Mutational analysis of an antibody Fv modelled against an RRM domain-containing protein

The target was an RRM domain-containing protein from Pseudomonadota, or possibly one domain of it: MLNRLAKLNSEDEIKQLIHQTLSTFGGVESIHIFQPTSDNPQRIALATMSNMEQASQVSNSLGLRAFGHKSLIIPLLRPDI

The starting design was an antibody Fv: VH: QVQLVQSGAEVKKPGSSVKVSCKASGGSFSDDVISWVRQAPGQGLEWMGWILSYLDLTNYAQKFQGRVIITADESSNTAYMELNSLKSEDTAVYYCAKQLKEKDSSGNWYYNRAFDIWGQGTMVTVSS VL: DIVLTQTPLSLPVSLGDQASISCRSSQSLLDSDGNNYLHWYLQKPGQSPKLLIYKASNRFSGVPDRFSGSGSGTDFTLKISRVEAEDLGVYFCSQGGYGPPFTFGAGTKLELK

The predicted pose of the binder on its target:
């Protein structure tokens, strides 16, 4: 997933790939993209699943870091890389 | 439109392996989810696992974990299911099936986890 | 795993009858998006399953309007308003409410009296 995300230029395309991929595990409630800042240079997407069990399966299957009960942190490349 | 065409029937001995192919024709399945489902004679349907072809991402039912390998070859539009250490209870028709993709209320594509296109099935018989 | 219980297991009918098939889930299939991830298939003799109804109530493309699905949460029903000869076979419900693993009901055989 991360390699394909790195090839995408727009936030709409990034959200679409994440949403479509995660929907194989269960319902996707939201995806928010957080831009890098001077204090936090990593761009991320925060994906929220509809339930905890499927968020856990996504975390284990994709090696993604959990955030809260239903959310996953997806590292993104900077837009100019 | 898209059709899934599976490889032919197989007769296997216990302890051996089988590899069933599933080829998409009339289109591409490069962004599809392909599941494998089996049906023992006179029995119901049993989901074995899926592959998301564009990521080579797989998920297996716990019962088959360690015995099943699902792969895809994007260049040939073909998915494969290999089942190892065969037992007589593995005698079944094996189907490949594609998940239905649709738009949600926000216009986002998602897989609704229904199987809209099925292969014709592959009979695998395991006997000594 | 989510268990789906179909009733009846055998449903003898005459052509033109109404038919009703029940599927009960061990857990709710209603997602936070308001959809019930319960699907219905028909398997005719010697054929692979074919999708009839997805997400409880949506008819798949090409499925006649005599087929209808209803229900929410744990209780679901497939109805056929007037059974035709081409409707005979085994009906399965399936669930994808929690994602994998996907599970199926044991089937209901719709057959002539």
């Amino acid at each position: 997933m991360l390699n394909r995300l790195a090839k995408l230029n727009s936030e709409d395309e990034i959200k679409q790939l994440i949403h479509q991929t995660l929907s194989t595990f269960g319902g996707v409630e939201s995806i928010h993209i957080f831009q890098p800042t001077s204090d936090n240079p990593q761009r991320i997407a925060l994906a929220t699943m509809s339930n905890m069990e499927q968020a856990s399966q996504v975390s284990n299957s994709l090696g993604l870091r959990a955030f809260g009960h239903k959310s996953l942190i997806i590292p993104l490349l900077r837009p100019d890389i | 439109q898209v059709q899934l065409v599976q490889s032919g029937a197989e007769v296997k001995k216990p302890g051996s392996s089988v590899k069933v192919s599933c080829k998409a024709s009339g289109g591409s399945f490069s962004d599809d989810v392909i599941s494998w489902v089996r049906q023992a004679p006179g029995q119901g349907l049993e989901w074995m696992g899926w592959i998301l072809s564009y990521l080579d991402l797989t998920n297996y039912a716990q019962k088959f974990q360690g015995r099943v390998i699902i792969t895809a070859d994007e260049s040939s539009n073909t998915a494969y299911m290999e089942l190892n250490s065969l037992k007589s209870e593995d005698t079944a028709v094996y189907y490949c099936a594609k998940q239905l993709k649709e738009k949600d209320s926000s216009g986002n594509w998602y897989y609704n986890r229904a199987f809209d296109i099925w292969g014709q099935g592959t009979m695998v018989t395991v006997s000594s | 795993d989510i268990v789906l219980t179909q009733t009846p297991l055998s449903l003898p009918v005459s052509l033109g009858d109404q038919a009703s098939i029940s599927c009960r889930s061990s857990q709710s299939l209603l997602d936070s998006d308001g959809n019930n991830y319960l699907h219905w298939y028909l398997q005719k003799p010697g054929q692979s399953p074919k999708l009839l109804i997805y997400k409880a109530s949506n008819r798949f493309s090409g499925v006649p309007d005599r087929f209808s699905g209803s229900g929410s949460g744990t209780d679901f029903t497939l109805k056929i308003s007037r059974v035709e000869a081409e409707d005979l076979g085994v009906y399965f419900c399936s669930q994808g409410g929690y994602g994998p693993p996907f599970t199926f009901g044991a089937g209901t055989k719709l057959e002539l009296k």

The site centred on a helical stretch of the target from Q16 to F25, together with M1, R4, the adjoining G26, G27 and E29, the loop residues S50 and N51, and helical positions from Q54 to L62. CDR-H3 lay along Q16 to G26, CDR-H2 covered the patch around T21 and F25, and the light chain reached E29, S50, N51 and Q57.

The prefixes H: and L: mark heavy- and light-chain residues, unprefixed residues belong to the target, and numbering is sequential along each chain. Each round was compared with the parent, the best design up to that point. All structures and outcomes were computed, and none was measured experimentally.

1. Under H:L55->Y and H:Y111->L, predicted binding was impaired. H:L55 had rested against M1, R4 and T21, while H:Y111 lay across Q20 and T24 and hydrogen-bonded to S23 through its backbone. The variant could not be placed reliably, so whether the bulkier H:55 or the loss of the H:111 ring mattered more remained open.

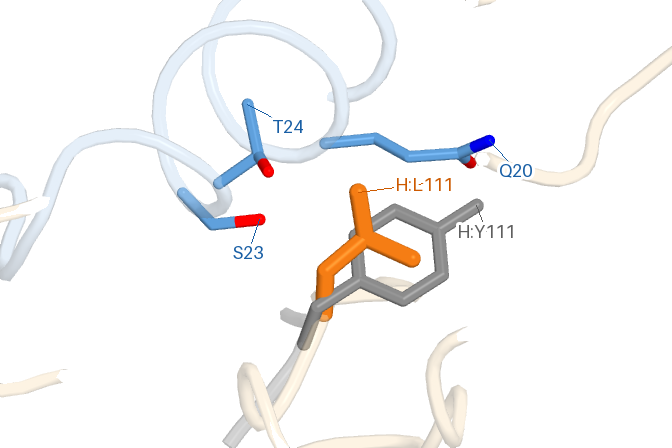
H:Y111->L beside Q20, S23 and T24, with the old side chain in gray, the new one in orange and target residues in blue. Here and below, any dashes link polar atoms that lie close in one sampled model; only those that persist from model to model count as bonds in the text.

2. With H:D31->S, H:D104->E and H:Y110->F, affinity was expected to decrease. H:D104 had hydrogen-bonded to H19, whereas H:D31 only grazed Q20 and H:Y110 brushed H19 and S23. Lengthening the acid may have disturbed its bond, but the model was too uncertain to show this.

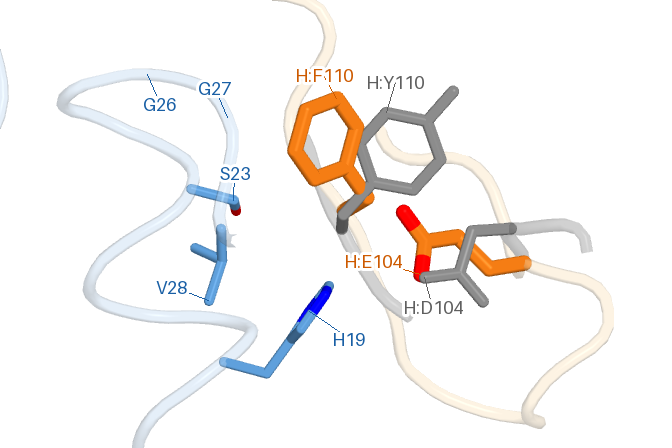
H:Y110->F and H:D104->E near H19, S23 and G26 to V28.

3. The variant carrying H:Y111->H and L:P100->Y was judged detrimental to predicted binding. Histidine offered Q20 and T24 a smaller, more polar ring, and tyrosine removed the constraint of a proline whose backbone had bonded to Q57. No dependable complex emerged to distinguish these effects.

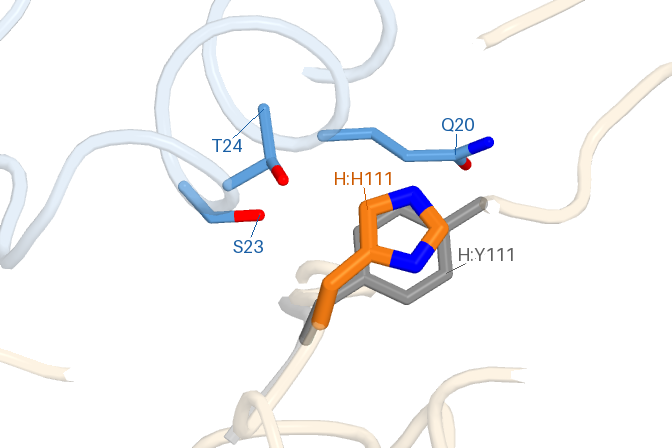
H:Y111->H beside Q20, S23 and T24.

4. When the binder took on H:L55->R and H:Y111->W, its modelled engagement weakened. Arginine introduced a positive charge where leucine had touched R4, and tryptophan demanded more room over Q20 and T24. Repulsion and crowding were both plausible, although the binding geometry was unresolved.

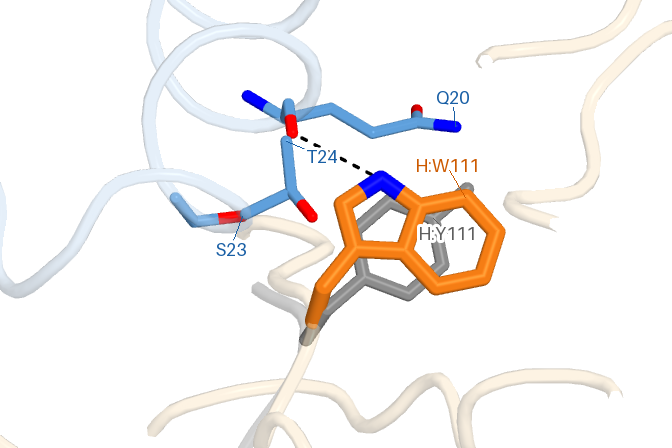
H:Y111->W beside Q20, S23 and T24.

5. Benchmarked against the parent, H:Y54->W with H:N59->F and L:P100->S ranked lower for predicted binding. H:Y54 had leaned on R4 and L17, bonding to T21 and, through its backbone, to R4. H:N59 had skimmed F25 and S61, and the L:P100 backbone had bonded to Q57. Tryptophan lacks tyrosine's hydroxyl, but without a trustworthy structure no single cause could be assigned.

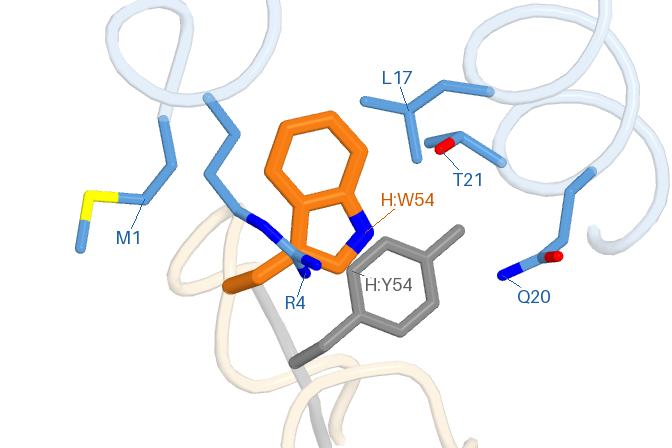
H:Y54->W among M1, R4, L17, Q20 and T21.

6. Under H:Y111->R, L:Y98->T and L:G99->A, computed binding was impaired. The mutations removed aromatic rings from Q20 and T24 and from N51, and added a methyl group where glycine approached T24 to G26 and Q54. Lost packing may have contributed, though the new contacts could not be established.

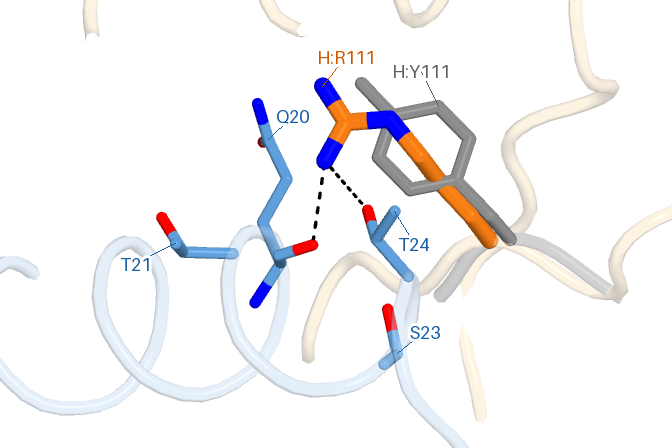
H:Y111->R near Q20, T21, S23 and T24.

7. With L:D31->Y and L:Y98->S, affinity was predicted to fall. The aspartate had hydrogen-bonded to S50 and the tyrosine had covered N51, so both contacts with this target loop were altered at once. The variant settled into no convincing orientation.

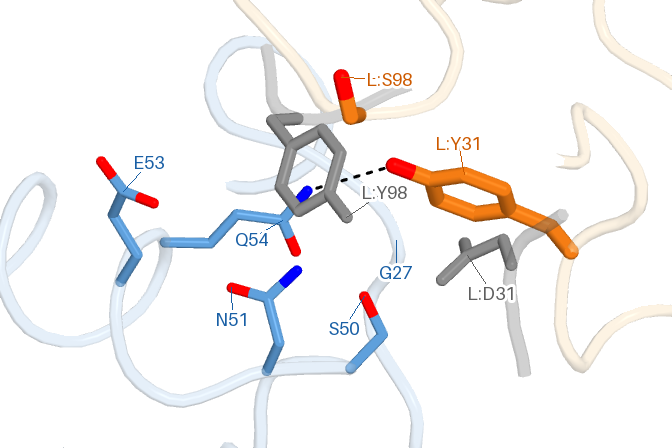
L:Y98->S and L:D31->Y near G27, S50, N51, E53 and Q54.

8. The combination of H:Y54->W, H:N59->H and H:Y110->Q proved about neutral for predicted binding. Tryptophan still packed against R4 and L17 but lost the bonds to R4 and T21, while H:L52 slipped off T21 and H:L55 off R4. H:H59 only brushed S61. In apparent compensation, H:Q110 packed against H19, H:Q99 bonded to T24 and H:W109 reached Q20. Tryptophan at H:54 was therefore tolerable in this setting, and the starting design remained the parent.

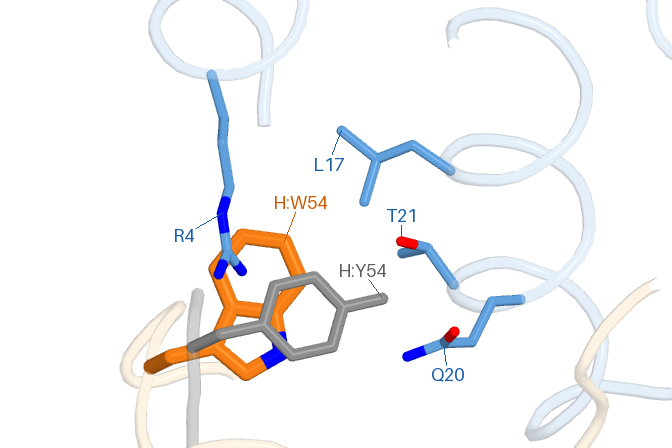
H:Y54->W beside R4, L17, Q20 and T21.

9. When the binder took on H:N108->L and H:Y111->F, its predicted engagement was greatly enhanced, and the variant became the parent. Asparagine had packed against H19 alone, whereas leucine spanned Q16 and H19. Phenylalanine retained the contacts with Q20, T24 and S23, and H:Y110 settled against S23. The helix face appeared to suit nonpolar cover despite its polar residues, although neither mutation was tested alone.

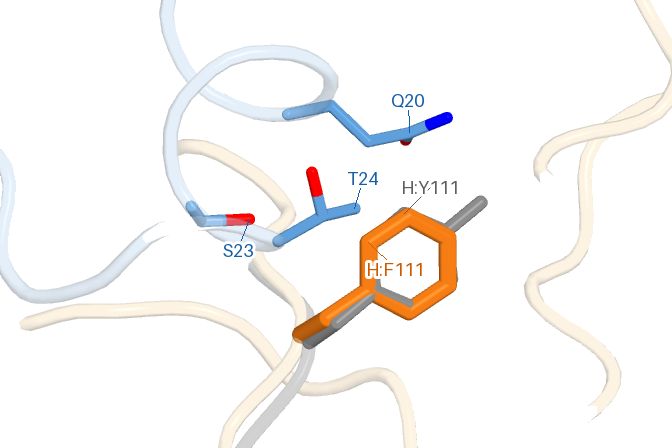
H:Y111->F beside Q20, S23 and T24.

10. Relative to the new parent, H:D104->E with H:F111->Y ranked lower for modelled binding. Glutamate still bonded to H19, and tyrosine reproduced the contacts of phenylalanine, but H:K101 no longer packed against Q20. These small differences did not clearly explain the decline, which could have come from the restored hydroxyl or the longer, more flexible acid.

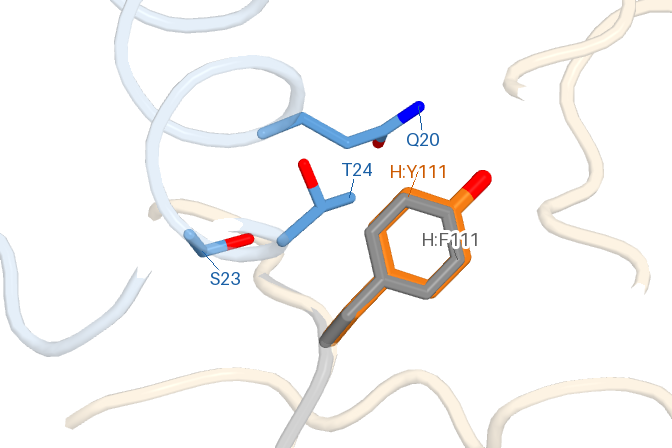
H:F111->Y beside Q20, S23 and T24.

11. Under H:L57->F, H:L108->T and H:F111->L, predicted binding was severely impaired, and no reliable complex was obtained. H:L57 had fitted against F25, S61 and L62, where a ring may have been too bulky. The other mutations shrank the side chains covering Q16 and H19, and Q20 and T24, plausibly thinning the packing along the helix.

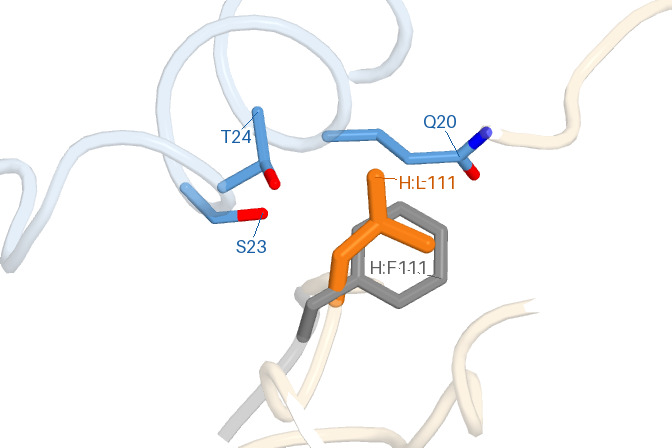
H:F111->L beside Q20, S23 and T24.

12. With L:Y98->V and L:G99->E, affinity was expected to drop sharply. Valine gave up the packing on N51 and merely grazed Q54. Glutamate, replacing a glycine that had skirted F25, G26 and Q54, brought its negative charge close to E53, and L:P100 lost its hold on F25 and Q57. Charge repulsion that displaced the loop was a reasonable interpretation.

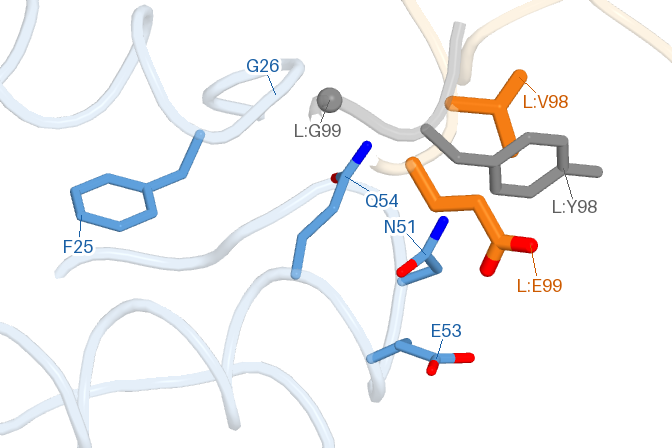
L:Y98->V and L:G99->E near F25, G26, N51, E53 and Q54.

13. The pairing of H:S53->V and H:K101->R was judged beneficial to predicted binding and was carried forward. Arginine kept lysine's packing against Q20 and added a hydrogen bond to it, as suits a guanidinium group facing an amide. H:L57 lost its contact with S61. Position H:53 made no steady target contact before or after, so arginine offered the more direct explanation, though valine may have influenced the loop's shape.

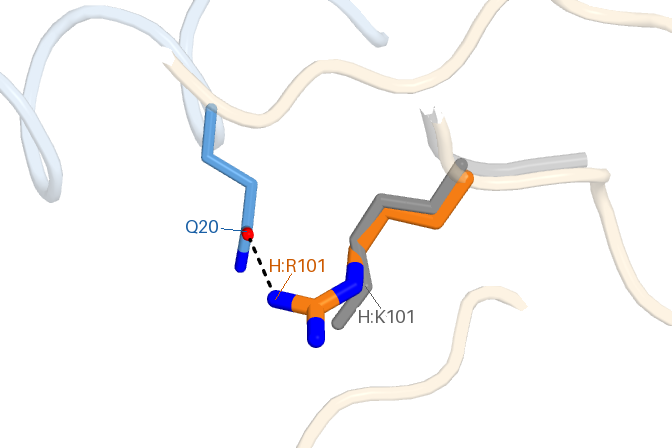
H:K101->R beside Q20.

14. When the binder took on L:G97->Y, L:Y98->S and L:P100->I, its computed engagement was enhanced, giving a new parent. L:Y97 forfeited glycine's backbone bond to Q54 but took over the packing on N51, leaving L:S98 in light contact with F25 and Q54. Isoleucine preserved proline's packing on F25 and backbone bond to Q57. H:N59 gained a bond to S61 and H:R113 one to the G26 backbone, while L:S32 lost its bond to E29. In contrast to round 7, serine at L:98 came with a replacement ring, which may explain why it was accommodated.

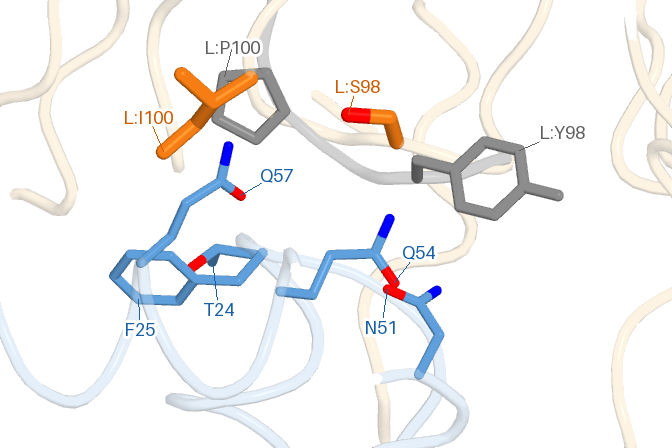
L:P100->I and L:Y98->S near T24, F25, N51, Q54 and Q57.

15. Set against this parent, H:L108->F with L:G99->S ranked about equally for predicted binding and was not retained. Phenylalanine kept Q16 but exchanged H19 for D12 and K15. Serine preserved glycine's backbone bond with F25, packed against that residue and added bonds to the T24 and F25 backbone. H:V33 reached T24 and H:Y110 reached H19, yet the additional contacts brought no evident advantage.

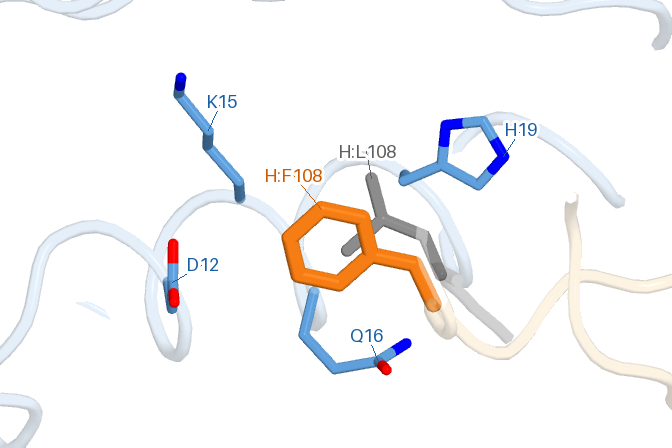
H:L108->F near D12, K15, Q16 and H19.

16. Under H:R101->G and H:R113->Q, modelled binding was greatly impaired. H:R101 had packed against and bonded to Q20, while H:R113 lay against G26 and bonded to the backbone of S23 and G26. Arginine is well suited to the carbonyls exposed at the end of a helix, and glutamine is shorter and uncharged. Losing both anchors probably accounted for the result, although the variant's placement was uncertain.

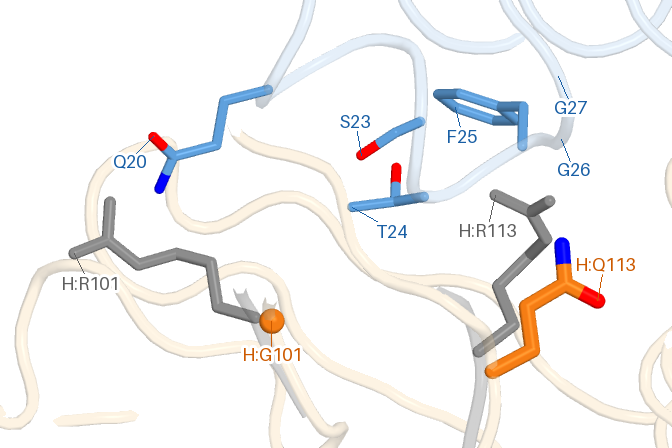
H:R113->Q and H:R101->G near Q20 and S23 to G27.

17. With H:L55->V, L:D31->L and L:Y97->G, affinity was predicted to decrease. Valine maintained the contact with M1, but leucine could not bond to S50 and only brushed it and G27. Glycine recovered the backbone bond to Q54 while uncovering N51. L:I100 also left F25, though H:V33 reached T24. As in round 7, a weakened grip on S50 and N51 was a likely cause.

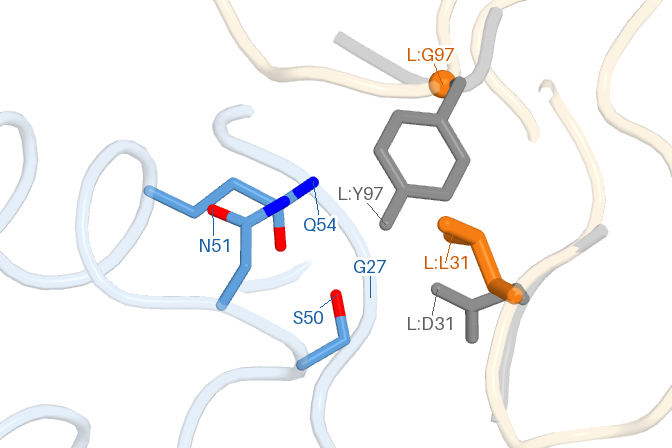
L:Y97->G and L:D31->L near G27, S50, N51 and Q54.

18. The variant with H:F111->I and L:S98->K was judged highly detrimental to predicted binding. Isoleucine kept the backbone bond to S23 and packed against S23 and T24, but no longer covered Q20. Lysine, like serine, scarcely touched F25 and Q54. New contacts with H19, from H:Y110 and the H:W109 backbone, did not compensate. Loss of the ring over Q20 was the clearest structural change, although a cost from lysine could not be excluded.

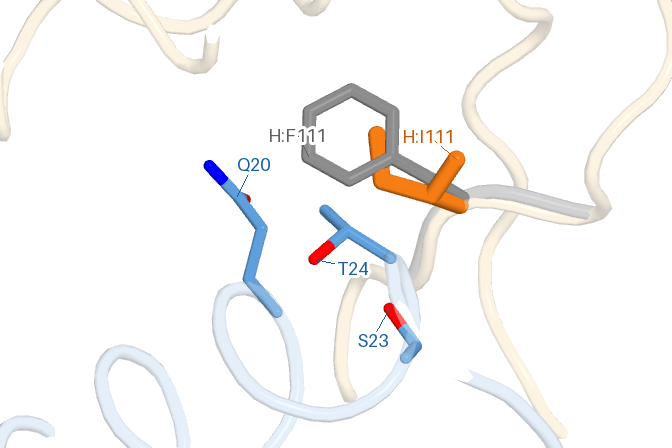
H:F111->I beside Q20, S23 and T24.

The best design overall came from round 14, combining H:S53->V, H:K101->R, H:N108->L, H:Y111->F, L:G97->Y, L:Y98->S and L:P100->I. It had a confidently modelled interface and far better predicted binding than the start.

Its sequence was: VH: QVQLVQSGAEVKKPGSSVKVSCKASGGSFSDDVISWVRQAPGQGLEWMGWILVYLDLTNYAQKFQGRVIITADESSNTAYMELNSLKSEDTAVYYCAKQLREKDSSGLWYFNRAFDIWGQGTMVTVSS VL: DIVLTQTPLSLPVSLGDQASISCRSSQSLLDSDGNNYLHWYLQKPGQSPKLLIYKASNRFSGVPDRFSGSGSGTDFTLKISRVEAEDLGVYFCSQGYSGIPFTFGAGTKLELK

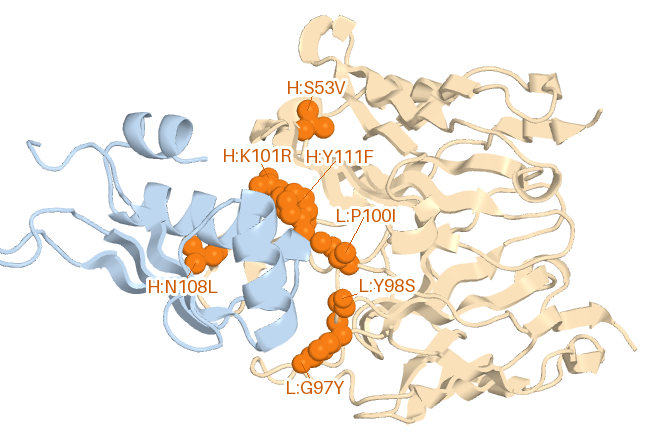
The final complex, with the target in pale blue, the binder in pale orange and side chains differing from the start as orange spheres.

Because mutations were always made in groups, preferences at single positions remained inferences. Along the target helix, the predictions favored phenylalanine at H:111 over Q20 and T24, a sizeable hydrophobic residue at H:108 against Q16, and aspartate at H:104 for H19, with H:W109 and H:Y110 alongside. They favored arginine at H:101 for Q20 and at H:113 for the backbone of S23 and G26. In CDR-H2, an aromatic H:54 met R4 and L17, while H:W50, H:L52, H:L55 and H:L57 supplied nonpolar cover for M1, T21, T24, F25 and L62.

On the light chain, the predictions favored aspartate at L:31 for S50, a tyrosine at L:97 or L:98 against N51, glycine or serine at L:99, and isoleucine or proline at L:100, packing on F25 with its backbone bonded to Q57. They disfavored combinations that replaced the H:111 ring with an aliphatic, charged, more polar or larger side chain, removed the CDR-H3 arginines together, abandoned S50 and N51, or placed an acid near E53.